The target was a CMP/dCMP-type deaminase domain-containing protein from the DPANN group, with the sequence: MEFVSEDDVKEYFNECIKEALRSTCLRSKCGSIIVKDGEIIGVGFNSPPGNLESQRKCLVDKEKYNPKVTDKTCCVHAEQRVIIDSTTKNPTKLKGAIIYFIRLDKNNKPMKSKEPYCTHCSKLALDAGTKEFILWREEGICSYNTEEYNLLSFDYGKQ

The starting design, a minibinder of 82 residues, had the sequence: GLAPQMIRVTDTVLRLVKENRESLTEEDLQMAKDYVKNRAEYILETKEGNTEEDLEILRKRAKEFIELAEEAIEEKKRKRNQ

This is the structural model for those sequences.
């Protein structure tokens, strides 16, 4: 992990905020972008699959699900969607690219991230061939090598 | 604009709350209420890219949902105090 200057990346985080404002997740507003060689190659926010309201499951009785339904959340994560979007729009640029992520509070203000935690997202980011995953944490803006990010996500809560 | 999308979201959560009222928790209802209120306010204040017709529809639908959610929350509170 290395700290990066706010001035170097603040415009990319502003773009993440714009994406997060599009979120239709009732619990958490998240936005993400992927950048390669200074160009945004994909964007994503969290919402039901396909961005379809017919697929919304966040206000249903979850006790009715069979145990084989292991993920009972309905929203695709911003990090997952940005990878899909980048793969679709710019398949040859994704290797070596950089992921940015932000969450907004209920007042649409950016929230500082905690340590890497989503192993579904970190595995996909590594499989996509991204090089860096950047979080804005309380201690500063942290750039993680994606391989390191995935290891840290599995160690969440162990510091 | 964002108003047409938000009208669809508001209509969906209205239907889901009506259909699942018995099983929904006070926390679920409060989460949905806060989301609709805050996102509708944001869109109504910024207005950018939306027709006046869509903004008016959104205002009415958000108000309808918030009233339903408040009623459902009060019902949960009454049952908890029995």
């Amino acid at each position: 992990m290395e700290f990066v200057s706010e001035d170097d990346v603040k415009e990319y985080f502003n773009e993440c905020i714009k994406e997060a404002l599009r979120s239709t997740c009732l619990r958490s507003k998240c936005g993400s972008i992927i950048v390669k060689d200074g160009e945004i190659i994909g964007v994503g926010f969290n919402s039901p699959p396909g961005n379809l309201e017919s697929q919304r499951k966040c206000l249903v009785d979850k006790e009715k699900y069979n145990p084989k339904v292991t993920d009972k959340t309905c929203c695709v994560h911003a990090e997952q969607r940005v990878i899909i979007d980048s793969t679709t729009k710019n398949p040859t640029k994704l290797k070596g690219a950089i992921i940015y992520f932000i969450r907004l509070d209920k007042n649409n203000k950016p929230m500082k991230s905690k340590e890497p935690y989503c192993t579904h997202c970190s595995k996909l980011a590594l499989d996509a061939g991204t090089k860096e995953f950047i979080l804005w944490r309380e201690e500063g803006i942290c750039s993680y090598n994606t391989e390191e990010y995935n290891l840290l996500s599995f160690d969440y809560g162990k510091q | 604009g964002l108003a047409p999308q938000m009208i669809r979201v508001t209509d969906t959560v209205l239907r889901l709350v009506k259909e699942n009222r018995e099983s929904l928790t006070e926390e679920d209802l409060q989460m949905a209420k806060d989301y609709v209120k805050n996102r509708a306010e944001y869109i109504l204040e910024t207005k950018e890219g939306n027709t006046e017709e869509d903004l008016e529809i959104l205002r009415k639908r958000a108000k309808e949902f918030i009233e339903l959610a408040e009623e459902a929350i009060e019902e949960k509170k009454r049952k908890r105090n029995q």

The site consisted mainly of two largely looped stretches of the target, Leu21 to Lys29 and Glu53 to Asp61, with Lys106 and Asn108 at its edge. The binder's first helix ran from target Thr24 past Glu53 and Arg56 to Leu59, while its second helix lay along Leu21 to Arg27. All structures and changes in binding described here were computed, and none was measured in the laboratory.

Introducing V9E/L16V/D28G into the starting design was predicted to lower binding sharply. In the binder's first helix, Val9 had rested on target Thr24 and Glu53, and Leu16 on Arg56 and Leu59, whereas Asp28 of the second helix only grazed the target. The mutant could not be placed reliably, so its contacts were unknown. A carboxylate beside Glu53 and a shorter side chain at position 16 were both plausible liabilities.

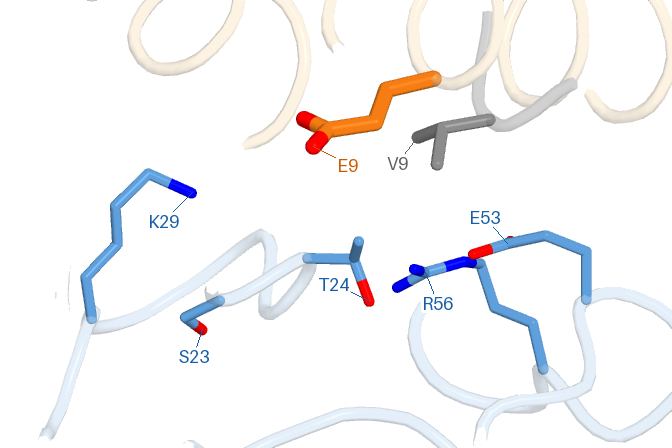
The binder's V9E swap near target Thr24, Glu53 and Arg56, with the old side chain in gray, the new one in orange and target residues in blue. Here and below, any dashes link polar atoms that lie close in one sampled model; the description keeps to bonds found in a majority of the models.

What L16Q/R39E/K63E produced in the model was tighter binding, and this mutant became the running best. Where binder Leu16 had only packed, Gln16 kept the contact with target Leu59 and added hydrogen bonds to the backbone of Arg56 and Leu59. An amide suits such a loop, whose backbone groups are not tied up in a helix. In the second helix, Glu39 gave up the arginine's hydrogen bonds to the backbone of target Leu21 and Ser23 but formed a salt bridge with Lys29. Position 63, in the third helix, made no lasting contact. The gain could not be assigned to any one swap.

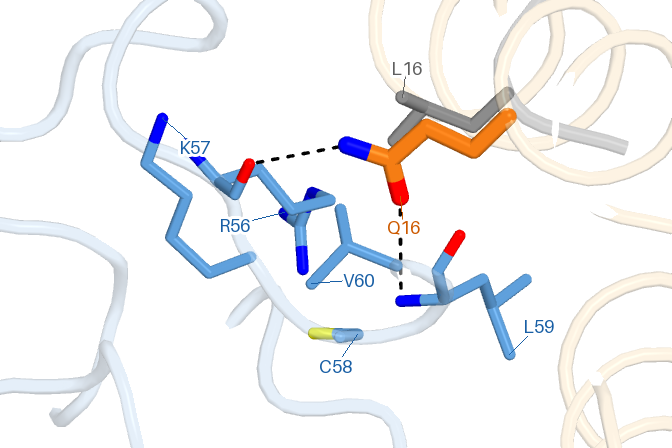
The binder's L16Q swap beside target residues Arg56 to Val60.

Owing to V13A/N20D, the complex was predicted to weaken greatly, and no trustworthy pose emerged. Binder Val13 had lain against target Leu26 and Leu59, and Asn20 had hydrogen-bonded to the Leu59 backbone while touching Val60. Alanine probably left the leucines poorly covered, and aspartate lacks the side-chain hydrogen bond donor of asparagine.

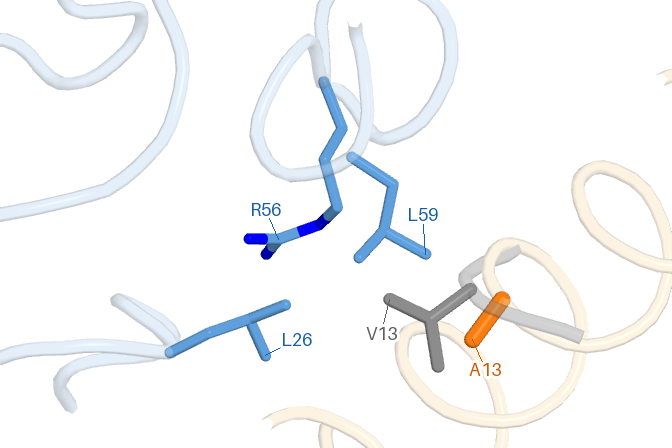
The binder's V13A swap with target Leu26, Arg56 and Leu59.

The computed expectation for Q5E/Q16W/Y42T was much weaker binding than in the running best. Binder Glu5 lost the glutamine's hydrogen bond to the target Arg22 backbone and brought a negative charge close to Glu53. Trp16 still touched target Leu59 but made no backbone hydrogen bonds, and binder Val13 and Asn20 lost their hold on that leucine, suggesting that the indole crowded the loop. In the second helix, Thr42 did not keep the tyrosine's contacts with target Leu21 and Asn108.

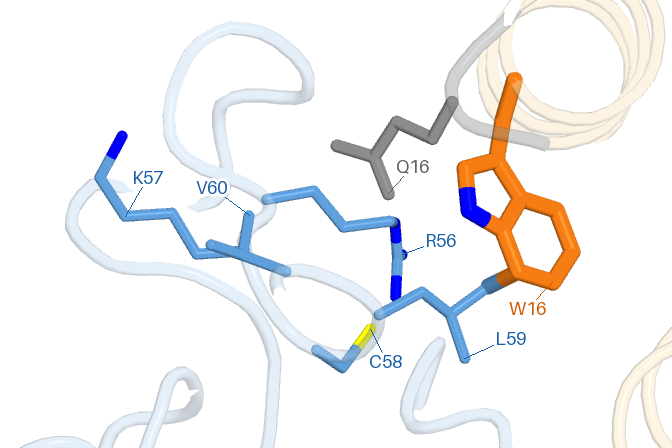
The binder's Q16W swap alongside target residues Arg56 to Val60.

With Q16L/Y35F/N38S installed, the design was predicted to be a roughly equivalent binder, and the running best was retained. Binder Leu16 traded the backbone hydrogen bonds for packing on target Arg56 and Leu59, so glutamine appeared dispensable, at least in this combination. In the second helix, Phe35 covered target Thr24, Cys25 and Leu26 as tyrosine had and also reached Lys29, consistent with the ring mattering more than its hydroxyl. Ser38, like the asparagine, only brushed target Lys106.

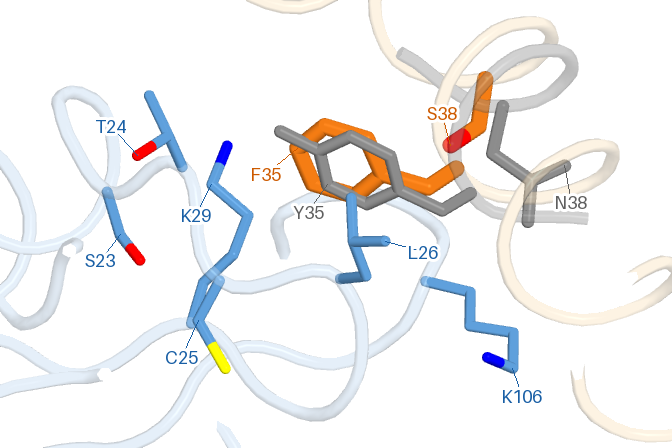
The binder's Y35F and N38S swaps with target residues Ser23 to Leu26, Lys29 and Lys106.

Introducing T12E/E39V/Y42E lowered predicted binding. Binder Thr12, in the first helix, had hydrogen-bonded to target Glu53; Glu12 still lay against Glu53 and Arg56 but lost that bond, as expected of a carboxylate facing another. Val39 could not form the salt bridge and scarcely reached target Lys29, while Glu42 left Leu21 and only skimmed Asn108. Each swap thus removed an interaction that may have contributed.

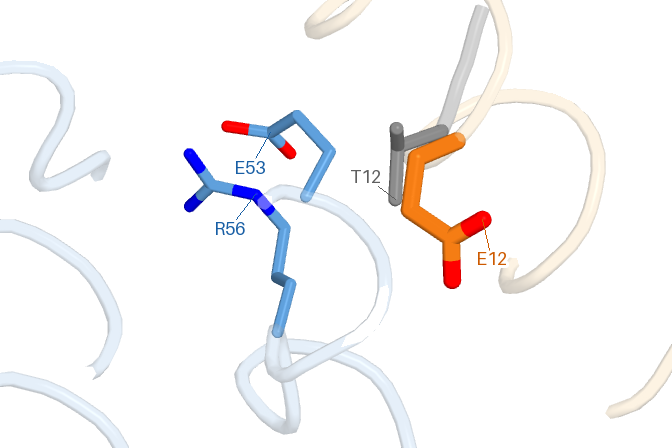
The binder's T12E swap next to target Glu53 and Arg56.

What Q16R/N38E produced was far weaker predicted binding. Binder Arg16 hydrogen-bonded to the backbone of target Arg56 and Cys58, rather than Arg56 and Leu59, and lay against Leu59 and Val60. Glu38 made closer contact with target Lys106. Elsewhere, binder Asn20 lost target Val60 and binder Tyr35 lost target Thr24, but these modest changes did not readily explain so large a drop.

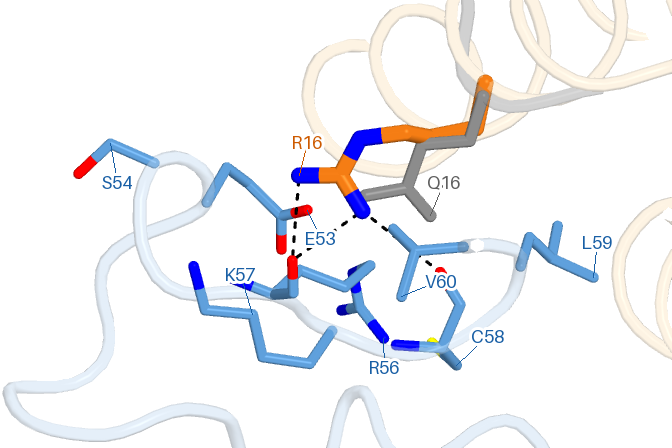
The binder's Q16R swap with target Glu53, Ser54 and residues Arg56 to Val60.

Owing to S23D/E39Q/Y42V, the modelled complex weakened. At the end of the binder's first helix, Ser23 had touched target Asp61; Asp23 gained a salt bridge with target Lys64 but placed like charges together at Asp61. Gln39 stayed on target Lys29, with a hydrogen bond in place of the salt bridge, and Val42 lost the contacts with Leu21 and Asn108. Repulsion, lost packing or the weaker charge pairing could each have been responsible.

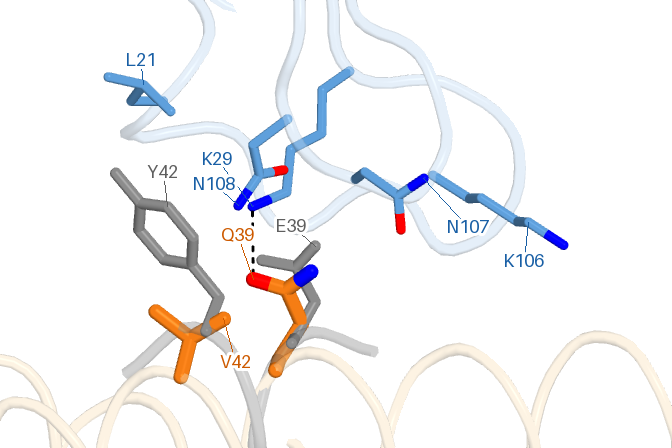
The binder's E39Q and Y42V swaps with target Leu21, Lys29 and residues Lys106 to Asn108.

The expectation from modelling was that V9F/L24W/Y42W weakened binding severely, and the mutant had no dependable placement. Binder Val9 had fitted against target Thr24 and Glu53, Leu24 in the loop between the first two helices against Leu59, and Tyr42 against Leu21 and Asn108. Every swap added bulk at an existing contact, which may have kept the helices from seating.

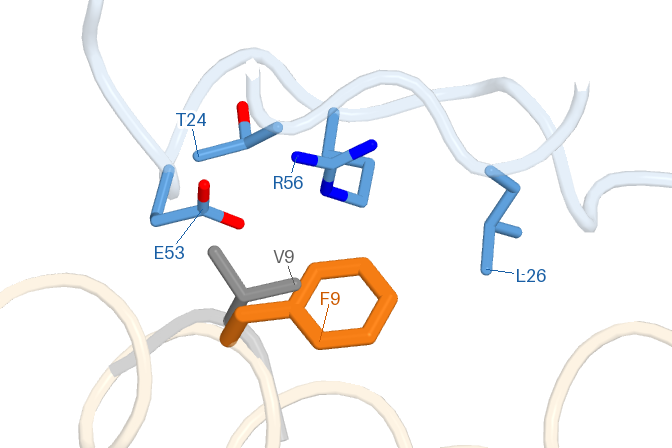
The binder's V9F swap among target Thr24, Leu26, Glu53 and Arg56.

With M31W/N38K installed, the design was predicted to be a far inferior binder. Met31, in the binder's second helix, had lain across target Leu26 and Arg27. Trp31 kept Arg27 but exchanged packing on Leu26 for a hydrogen bond to its backbone, and binder Tyr35 lost target Thr24. Lys38 gained a hydrogen bond to target Asn107. The new polar contacts apparently did not compensate, perhaps because flexible methionine followed the leucine surface better than a rigid ring.

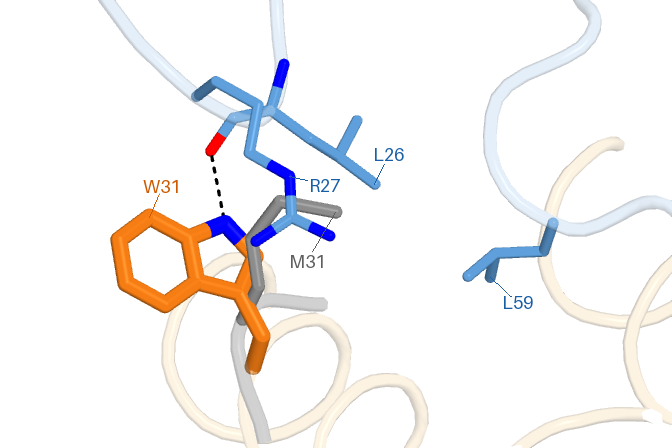
The binder's M31W swap with target Leu26, Arg27 and Leu59.

Introducing E39Q/E48D raised predicted binding, and this mutant became the running best. Binder Gln39 replaced the salt bridge with hydrogen bonds to both target Lys29 and the Leu21 backbone, which an amide can do by accepting and donating at once. Binder Tyr35 also bonded to the target Ser23 backbone and reached Lys29, and binder Leu2 met target Arg22, although Gln5 lost its contacts. Position 48, in a loop, had no lasting target contact, so Gln39 was the likelier contributor, though it was not tested alone. Its earlier appearance in a mutant of weaker predicted binding might therefore have reflected the accompanying S23D and Y42V.

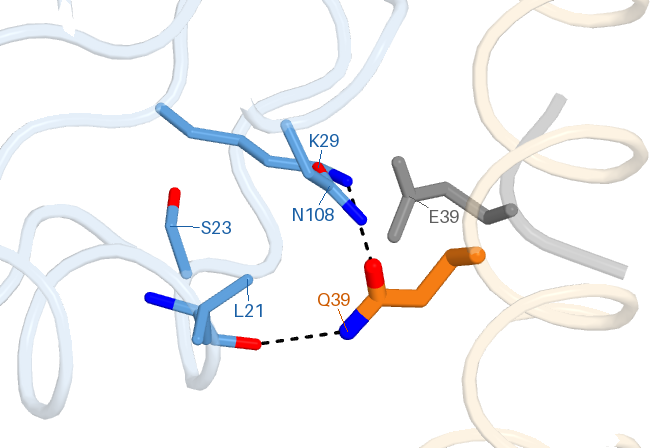
The binder's E39Q swap with target Leu21, Ser23, Lys29 and Asn108.

What R8V/A32V/Y42E produced, relative to the new running best, was much weaker computed binding. Binder Val8 lay against target Glu53, which the arginine had only grazed, but the nearby Thr12 lost both its hydrogen bond and its packing there. Val32, in the second helix, touched target Leu59 as alanine had, and its branched side chain may have pushed the binder out of position. Glu42 exchanged packing on target Leu21 for a hydrogen bond to Asn108.

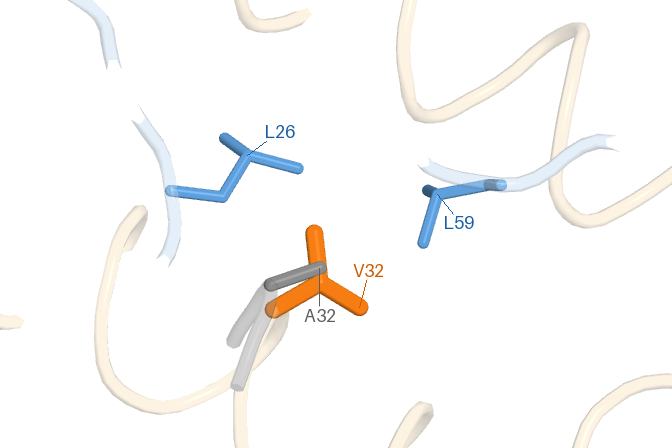
The binder's A32V swap beside target Leu26 and Leu59.

Owing to L2E/Y35L, the complex was predicted to weaken greatly. Near the binder's amino terminus, Glu2 turned a packing contact with target Arg22 into a salt bridge. Leu35 kept target Thr24 and Leu26 but lost Cys25, Lys29 and the hydrogen bond to the Ser23 backbone, and binder Val13 came away from Leu26. Since phenylalanine had been tolerated at position 35, losing the broad aromatic face seemed the more likely cause.

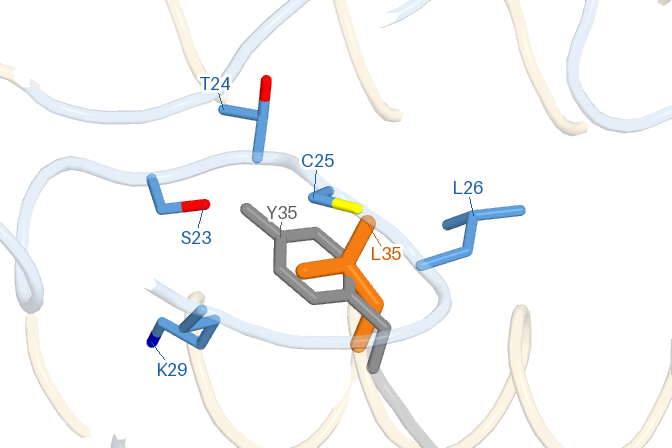
The binder's Y35L swap with target residues Ser23 to Leu26 and Lys29.

The computed expectation was that R8Y/V9D/D28R weakened binding drastically, and no credible pose was obtained. Binder Arg8 and Asp28 had been marginal contacts of target Glu53 and Leu59, respectively, whereas Val9 had sat directly on Thr24 and Glu53. Aspartate would again put an acid beside Glu53. Together with the glutamate and phenylalanine mutants, this suggested that position 9 needed a small, uncharged side chain, although it was never changed alone.

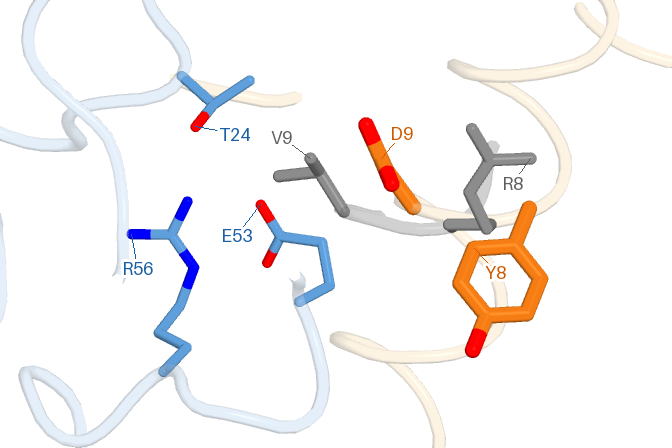
The binder's V9D and R8Y swaps near target Thr24, Glu53 and Arg56.

With L2E/D28N/Y42F installed, the design was predicted to be an inferior binder. Binder Glu2 this time only brushed target Arg22, without the leucine's packing or a salt bridge. Asn28 remained peripheral, and Phe42 rested on target Leu21 as tyrosine had. The lost contact at position 2 was the clearest change, though a role for the tyrosine hydroxyl could not be excluded.

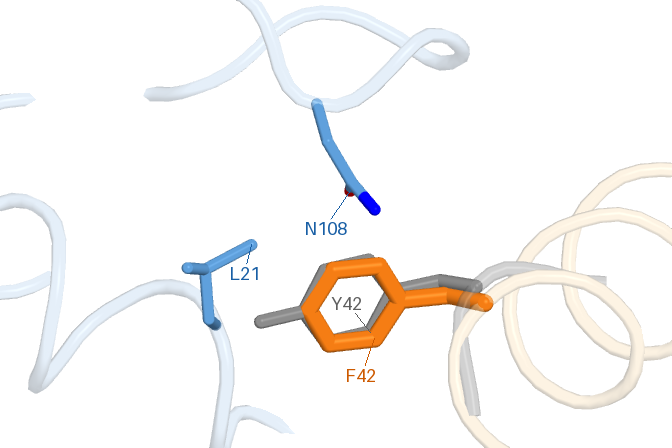
The binder's Y42F swap with target Leu21 and Asn108.

The best design overall carried L16Q/R39Q/E48D/K63E relative to the start. It had a confidently modelled interface and was predicted to bind far better than the starting design. Its sequence was: GLAPQMIRVTDTVLRQVKENRESLTEEDLQMAKDYVKNQAEYILETKDGNTEEDLEILRKRAEEFIELAEEAIEEKKRKRNQ

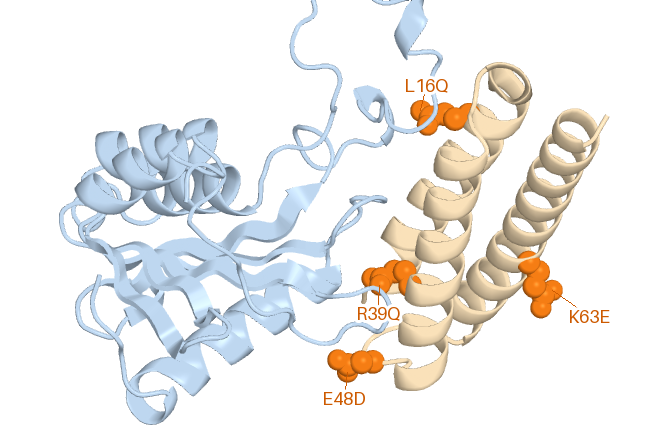
The whole final complex, with the target in pale blue, the binder in pale orange and the side chains that differ from the start as orange spheres.

Although every inference came from combined swaps, the predictions favored a closely fitted nonpolar cover over target Leu26 and Leu59, supplied by binder Val13, Leu24, Met31 and Ala32. They also favored a small, uncharged side chain at binder position 9, an aromatic ring at 35 over target Thr24 to Leu26, tyrosine at 42 against Leu21, and probably leucine at 2 against Arg22. The preferred polar contacts were neutral: binder Thr12 to target Glu53, Asn20 to the Leu59 backbone, and Gln39 between Lys29 and the Leu21 backbone, with glutamine or leucine serving at binder position 16. The predictions disfavored acids near target Glu53 and Asp61, extra bulk at binder positions 9, 16, 24, 31 and 32, and new peripheral bonds gained at the expense of this central packing.